# Nanobody design against a Micrococcales acyl carrier protein

Target, an acyl carrier protein from Micrococcales (possibly one domain of it): MTVDRRRILAELPLPLGPDAGELDAIRMAIALEDACGVTLPEDAIDVVHLGRSEAIESLLCTLAGGERCAAS

Starting nanobody, numbered sequentially along its chain: QVQLQESGGGLVQAGGSLRVSCAASGRRLRLYSVAWFRQAPGKEREFLAAMSIDGNTYYGDSVRGRFTISRDYAKNSVDLQLDGLRPEDTAVYYCAARRAFEPSVNPDDYDYWGQGTQVTVSS

Folding the sequences together gives this model.
Amino acid sequence: MTVDRRRILAELPLPLGPDAGELDAIRMAIALEDACGVTLPEDAIDVVHLGRSEAIESLLCTLAGGERCAAS
Amino acid sequence: QVQLQESGGGLVQAGGSLRVSCAASGRRLRLYSVAWFRQAPGKEREFLAAMSIDGNTYYGDSVRGRFTISRDYAKNSVDLQLDGLRPEDTAVYYCAARRAFEPSVNPDDYDYWGQGTQVTVSS
Repeated sequence: MTVDRRRILAELPLPLGPDAGELDAIRMAIALEDACGVTLPEDAIDVVHLGRSEAIESLLCTLAGGERCAAS
Repeated sequence: QVQLQESGGGLVQAGGSLRVSCAASGRRLRLYSVAWFRQAPGKEREFLAAMSIDGNTYYGDSVRGRFTISRDYAKNSVDLQLDGLRPEDTAVYYCAARRAFEPSVNPDDYDYWGQGTQVTVSS
């Protein structure tokens, strides 16, 4: 049983602040890869993809096998 | 999966210098803490130097002041400048990487290793 994605995101320091940079995105990527058991595409390891819970949810949904996720 | 390859080893006279390089493929080293170890015949791997993901550097006591670790983002490599070499520095030099912000002095904490490069220091 994989860990509940919503619970994982609730425990992370999100959203990243306006001063967040690449190091903050890398820290988030390590936490997500460990918690979710995934390998993030290198192009997704930035503040845009990893700075907010909604963006992370969209990314993880895309990685889960090509099903598209609802925008809401 | 990152793949690591060391280069730059060779034969050098005591007091000389070498630069060894750890080049990565598969993923960018910016995502890893990277360390250098060495192993002489019949000995355990010895921690030499490391760099955290955020660029802090750490050195083992035996090499303090003589070795300098640096990253080259353009080459996707982490280099170790070896100055003031002595015959006791003769060993195979290995780079290693781990997916954590902080490096470790314990070789068992590293998941990715190169094959090593031989450094031989003659007297």

All structures and binding effects here came from a prediction model and should be read as plausible guesses, not measurements.

## Step 1: Arg30His/Leu31Trp

The paired CDR1 replacements Arg30His/Leu31Trp were predicted to weaken binding relative to the starting design. The binder's Arg30 had formed salt bridges with the target's Glu22 and Glu42, while Leu31 had rested against target residues Ile26, Glu42 and Ile45. The model could not place the variant reliably. Histidine's shorter reach and usual lack of charge, tryptophan's bulk, or both could have been responsible. The starting sequence remained the working design.

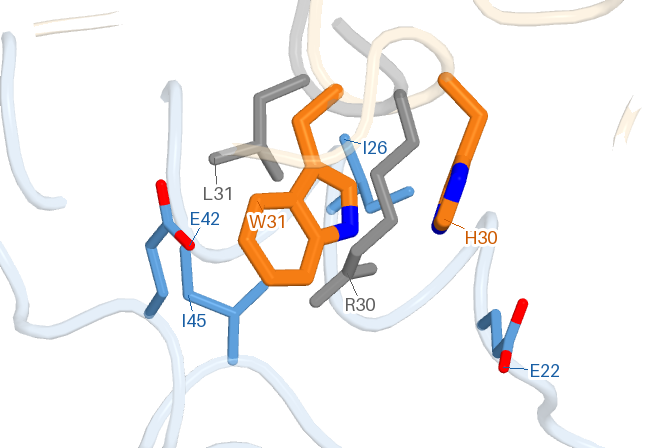
Arg30His/Leu31Trp near Glu22, Ile26, Glu42 and Ile45, with old side chains in gray, new ones in orange and target residues in blue. Dashes in these pictures mark polar contacts in a single prediction; only those that persist from model to model count as bonds in the text.

## Step 2: Ile53Met

With Ile53Met in CDR2, the nanobody was less likely to bind, by the model. Ile53 had made a hydrophobic contact with the target's Ile26, and no dependable pose emerged with methionine. Both side chains are nonpolar, so the compact, branched shape of isoleucine may have fitted better than a long, flexible chain. Ile53 stayed.

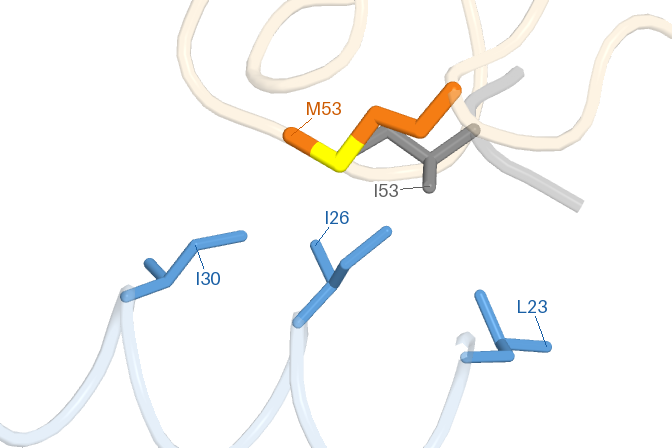
Ile53Met beside target residues Leu23, Ile26 and Ile30.

## Step 3: Leu31Phe

Leu31Phe, in CDR1, was predicted to strengthen binding. Phenylalanine lay against the same target residues as leucine: Ile26, Glu42 and Ile45. Nearby, the binder's Arg27 came to rest against the target's Glu42 and lost its salt bridge to Glu33. The ring may have suited the isoleucines or shifted the loop favorably, but the contacts gave no clear explanation. Phe31 entered the working design.

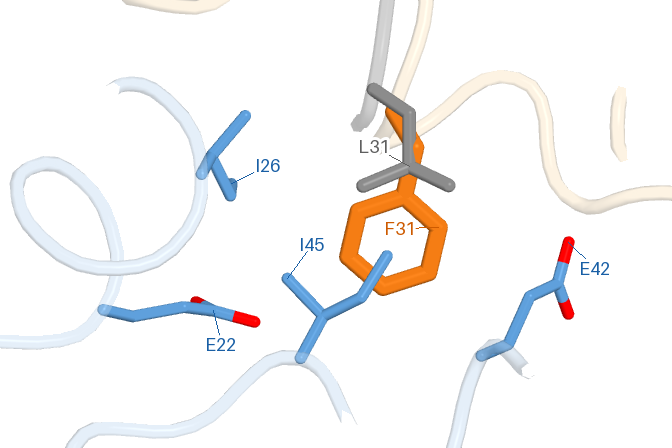
Leu31Phe with target residues Glu22, Ile26, Glu42 and Ile45.

## Step 4: Arg30Gln

The CDR1 replacement Arg30Gln made binding less likely, by the model. In the working design, Arg30 paired with the target's Glu22, whereas glutamine only grazed Glu22 and Ile26. Glutamine can donate hydrogen bonds but is shorter and neutral, so the lost salt bridge was the probable cost. Arg30 was retained.

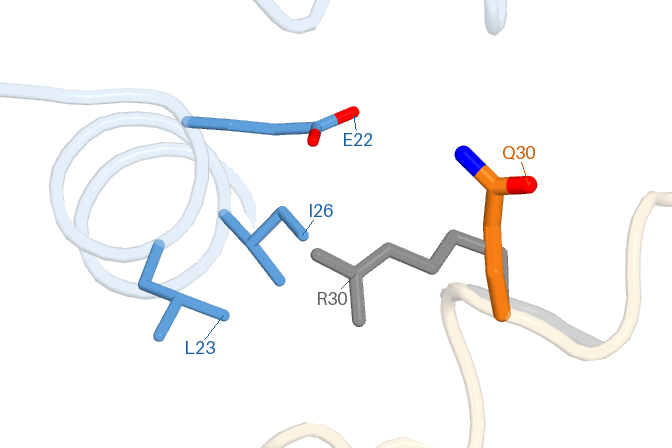
Arg30Gln near the target's Glu22, Leu23 and Ile26.

## Step 5: Phe101Ser

In CDR3, Phe101Ser was predicted to weaken binding. The ring had covered Leu23, Ile26, Arg27 and Ile30 on a target helix, a surface that is largely nonpolar when the hydrocarbon stem of arginine is included. Small, polar serine made only faint contact with the target's Arg27 and Ile30. A new salt bridge from the binder's Asp54 to that arginine apparently did not compensate, and Phe101 stayed.

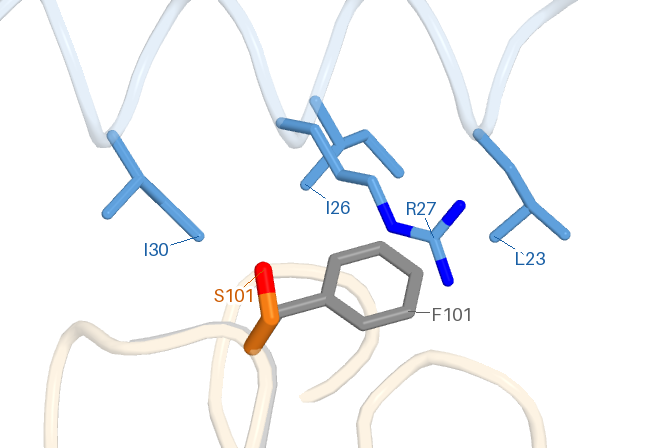
Phe101Ser facing target residues Leu23, Ile26, Arg27 and Ile30.

## Step 6: Arg28Val/Glu102Tyr

Combining Arg28Val in CDR1 with Glu102Tyr in CDR3 left the nanobody far less likely to bind, by the model. Arg28 had lain against the target's Glu42 and hydrogen-bonded to it through the backbone, while Glu102 had only brushed the target's Arg27. The variant's placement was uncertain. Branched valine might have disturbed CDR1, or tyrosine might have removed a useful negative charge, but the effects could not be separated. Both were discarded.

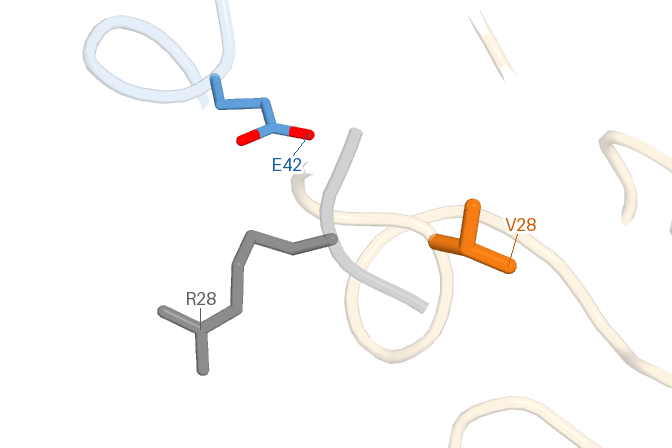
Arg28Val beside the target's Glu42, with the variant laid onto the earlier design's pose.

## Step 7: Arg28Gln

Arg28Gln left predicted binding essentially unchanged. Glutamine preserved this CDR1 position's backbone hydrogen bond and its close contact with the target's Glu42. The positive charge therefore seemed dispensable here, even beside an acidic residue, as might be expected when the hydrogen bond involves the main chain. The working design kept Arg28.

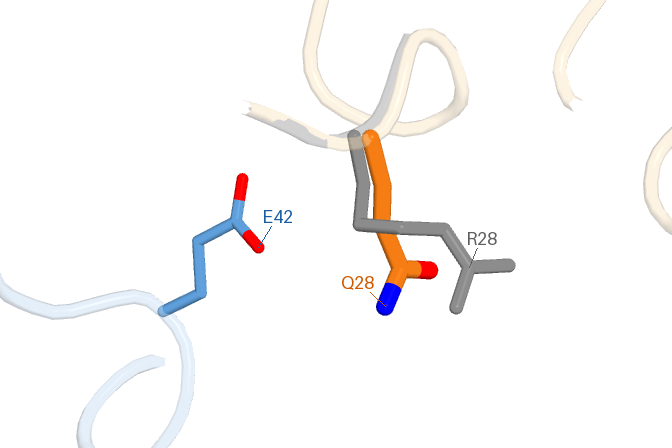
Arg28Gln next to the target's Glu42.

## Step 8: Phe101Val

Binding was predicted to weaken with Phe101Val in CDR3. Valine still leaned on the target's Arg27 but gave up the ring's contacts with Leu23, Ile26 and Ile30. As with serine, the binder's Asp54 gained a salt bridge to the target's Arg27. Hydrophobicity alone seemed insufficient without the size to span this patch, and the replacement was dropped.

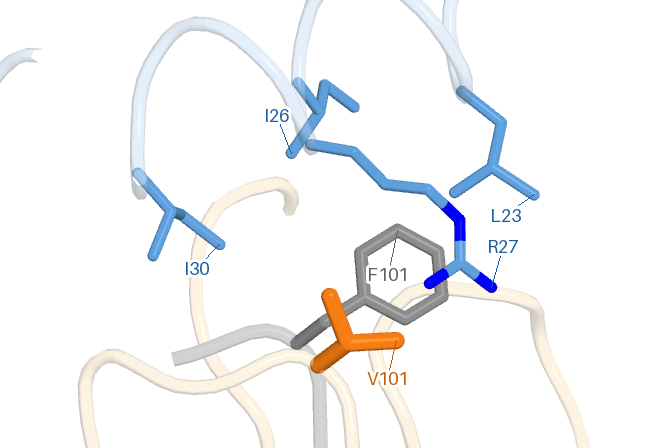
Phe101Val with target residues Leu23, Ile26, Arg27 and Ile30.

## Step 9: Asp54Leu

The CDR2 replacement Asp54Leu was predicted to weaken binding greatly. Asp54 had sat against the target's Leu23, which might look like a natural partner for another leucine, yet the model found no trustworthy arrangement for the variant. Leucine may have been too bulky or ill suited to the loop's shape, although no contacts were available to check this. Asp54 remained.

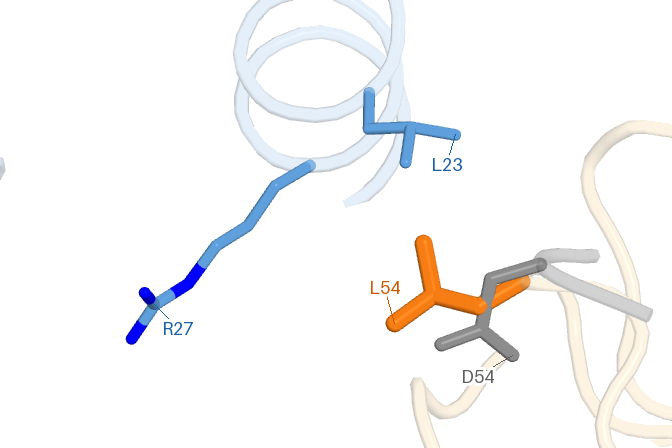
Asp54Leu near the target's Leu23 and Arg27.

## Step 10: Arg99Tyr

By the model, Arg99Tyr in CDR3 made the nanobody less likely to bind. Arg99 had lain along the target's Ile30 and Glu33, forming a salt bridge with the latter. Tyrosine kept both neighbors but offered Glu33 a neutral hydrogen bond instead. Although the binder's Arg27 regained its own bridge to Glu33, the result suggested that charge mattered at position 99. The arginine was kept.

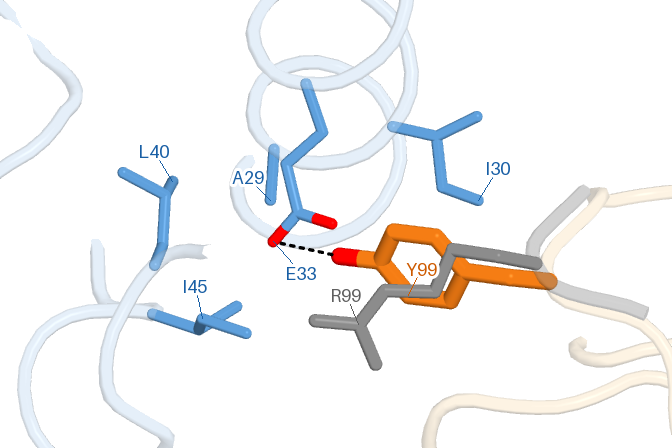
Arg99Tyr among target residues Ala29, Ile30, Glu33, Leu40 and Ile45.

## Step 11: Arg30Leu

Arg30Leu, in CDR1, made binding much less likely, by the model. Leucine could not reproduce arginine's salt bridge to the target's Glu22, and the complex could not be modelled with confidence. Together with the glutamine result, this pointed to a need for positive charge facing that glutamate. Arg30 stayed in place.

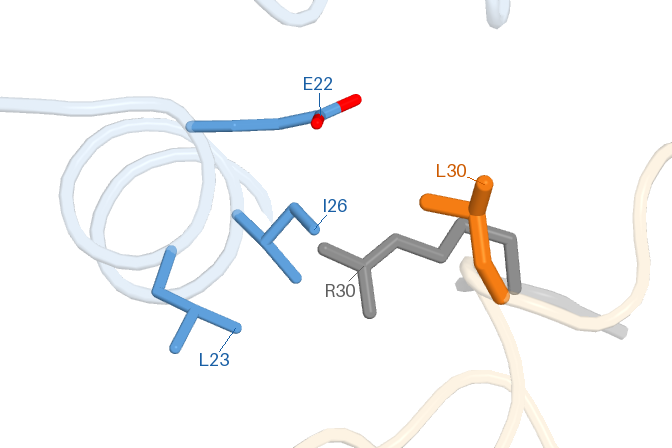
Arg30Leu beside target residues Glu22, Leu23 and Ile26.

## Step 12: Pro103Ala

For Pro103Ala in CDR3, the model predicted stronger binding. Neither proline nor alanine touched the target consistently, so direct contacts did not explain the gain. Proline restricts the backbone, and removing it may have let the loop present Arg99 and Phe101 more comfortably. Ala103 joined Phe31 in the working design.

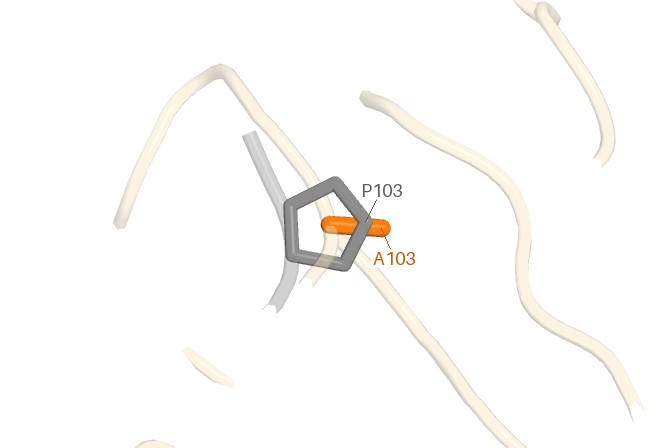
Pro103Ala, with no target residue close enough to be drawn.

## Step 13: Arg28Lys/Phe101Ser

Arg28Lys/Phe101Ser, spanning CDR1 and CDR3, was predicted to weaken binding sharply. Lysine maintained arginine's backbone hydrogen bond and close contact with the target's Glu42. Phe101, which now rested on the target's Leu23 and Arg27, gave way to a serine that scarcely reached Arg27 and Ile30. The contacts cast suspicion on serine, though this pair alone could not establish the cause. Neither replacement was kept.

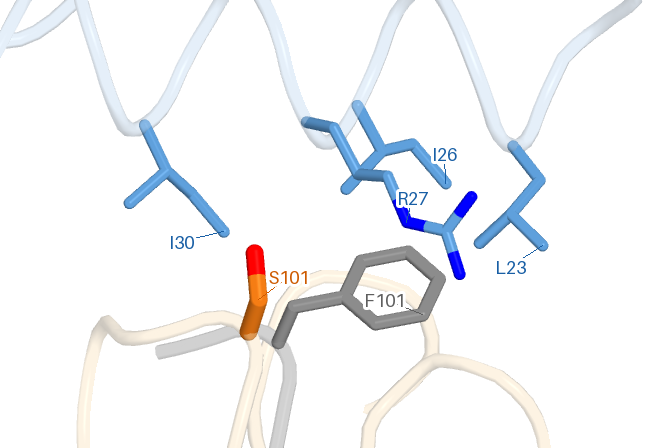
The Phe101Ser replacement of this pair, with target residues Leu23, Ile26, Arg27 and Ile30.

## Step 14: Phe101Ser

On its own in the Ala103 design, Phe101Ser made the nanobody far less likely to bind, by the model. The ring's contacts with the target's Leu23 and Arg27 again dwindled to glancing ones with Arg27 and Ile30, and the binder's Asp54 picked up a salt bridge to that arginine. Serine was thus enough to produce a large loss without Lys28. The working design was unchanged.

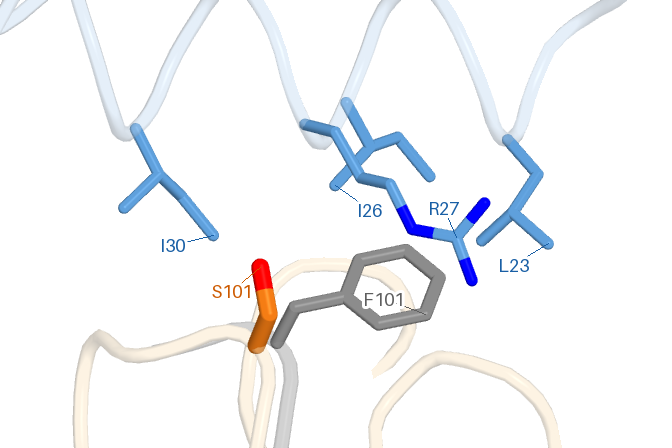
Phe101Ser near the target's Leu23, Ile26, Arg27 and Ile30.

## Step 15: Phe31Gly/Asp54Ala

Phe31Gly in CDR1 and Asp54Ala in CDR2 were together predicted to strengthen binding. Glycine surrendered the ring's contacts with the target's Ile26, Glu42 and Ile45 and only skimmed Ile26 and Ile30. Alanine, like aspartate at this stage, hardly met the target's Leu23.

The new contacts appeared elsewhere in CDR1. The binder's Arg27 recovered its salt bridge to the target's Glu33, while Arg30 settled against Glu22 and hydrogen-bonded to the backbone of Ile45. Glycine may have freed the loop to position these arginines, or removing aspartate may have helped near an acidic target. Neither was tested alone, so the credit belonged to the pair, and both were carried forward.

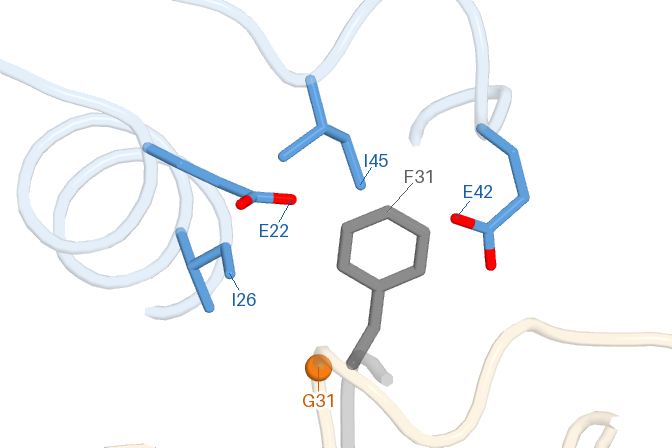
The Phe31Gly replacement with target residues Glu22, Ile26, Glu42 and Ile45.

## Step 16: Phe101Tyr

With Phe101Tyr in CDR3, the nanobody was about as likely to bind as before, by the model. Tyrosine stayed against the target's Arg27 but lost the contact with Leu23. Valine had also kept only Arg27 and had fared worse, which suggested that the broad aromatic ring itself was useful. With no clear gain, Phe101 was retained.

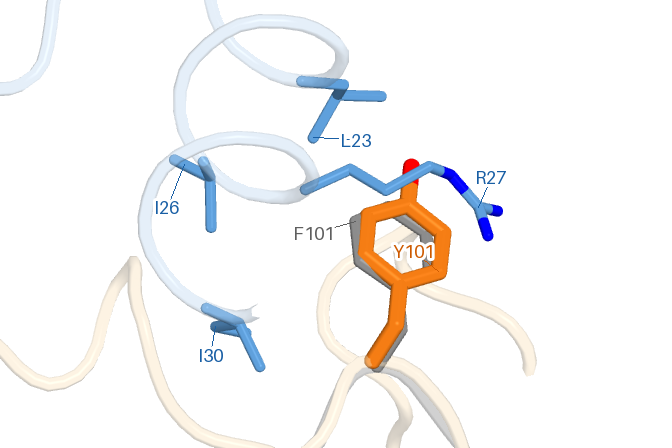
Phe101Tyr facing target residues Leu23, Ile26, Arg27 and Ile30.

## Step 17: Arg30Leu

In the CDR1 loop that now carried Gly31, Arg30Leu was predicted to weaken binding. Leucine fitted against the target's Glu22 and Ile26, but arginine's salt bridge to Glu22 and hydrogen bond to the Ile45 backbone were gone. Nonpolar contact seemed a poor substitute for those interactions, and Arg30 was kept.

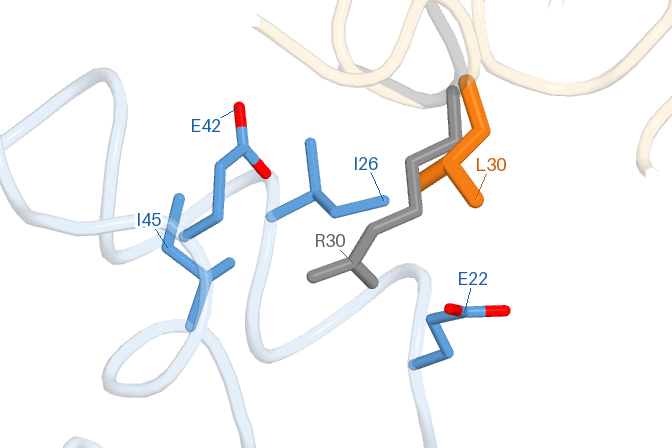
Arg30Leu among target residues Glu22, Ile26, Glu42 and Ile45.

## The resulting design

The best design overall came from step 15 and differed from the start by Leu31Gly/Asp54Ala/Pro103Ala. By the model, it was far more likely to bind than the starting nanobody, although confidence in its interface was only moderate.

Final sequence: QVQLQESGGGLVQAGGSLRVSCAASGRRLRGYSVAWFRQAPGKEREFLAAMSIAGNTYYGDSVRGRFTISRDYAKNSVDLQLDGLRPEDTAVYYCAARRAFEASVNPDDYDYWGQGTQVTVSS

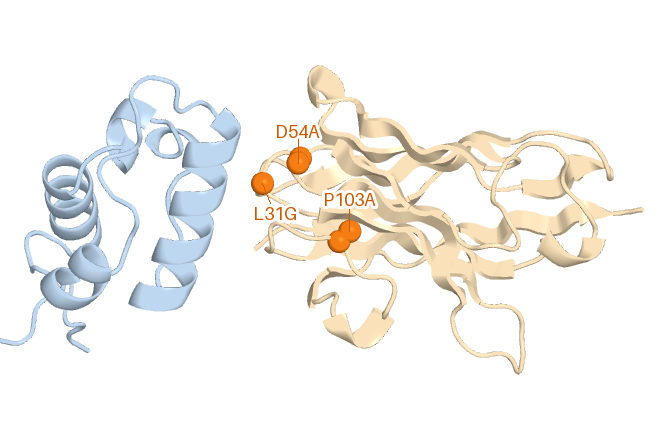
The whole final complex, with the target in pale blue, the binder in pale orange and side chains that differ from the start as orange spheres.

## What this target wants from a binder

The predictions favored arginines facing the target's glutamates. The binder's Arg30 paired with Glu22 and reached the backbone of loop residue Ile45, while Arg99 paired with Glu33 and lay on Ile30. Every neutral replacement at these positions lowered predicted binding. The binder's Arg27, never varied, bridged to the target's Glu33 and Glu42 and hydrogen-bonded to the Leu40 backbone. Position 28 also accepted glutamine, which kept the backbone hydrogen bond to the target's Glu42.

On the target's helical patch around Leu23, Ile26 and Arg27, the model preferred an aromatic ring at binder position 101, either phenylalanine or tyrosine, and isoleucine over methionine at 53. It also favored alanine over proline at 103 and the combination of Gly31 with Ala54, none of which made firm contact with the target. The choices it disfavored were loss of charge at 30 or 99, small side chains at 101, methionine at 53 and leucine at 54, along with the pairs His30/Trp31 and Val28/Tyr102.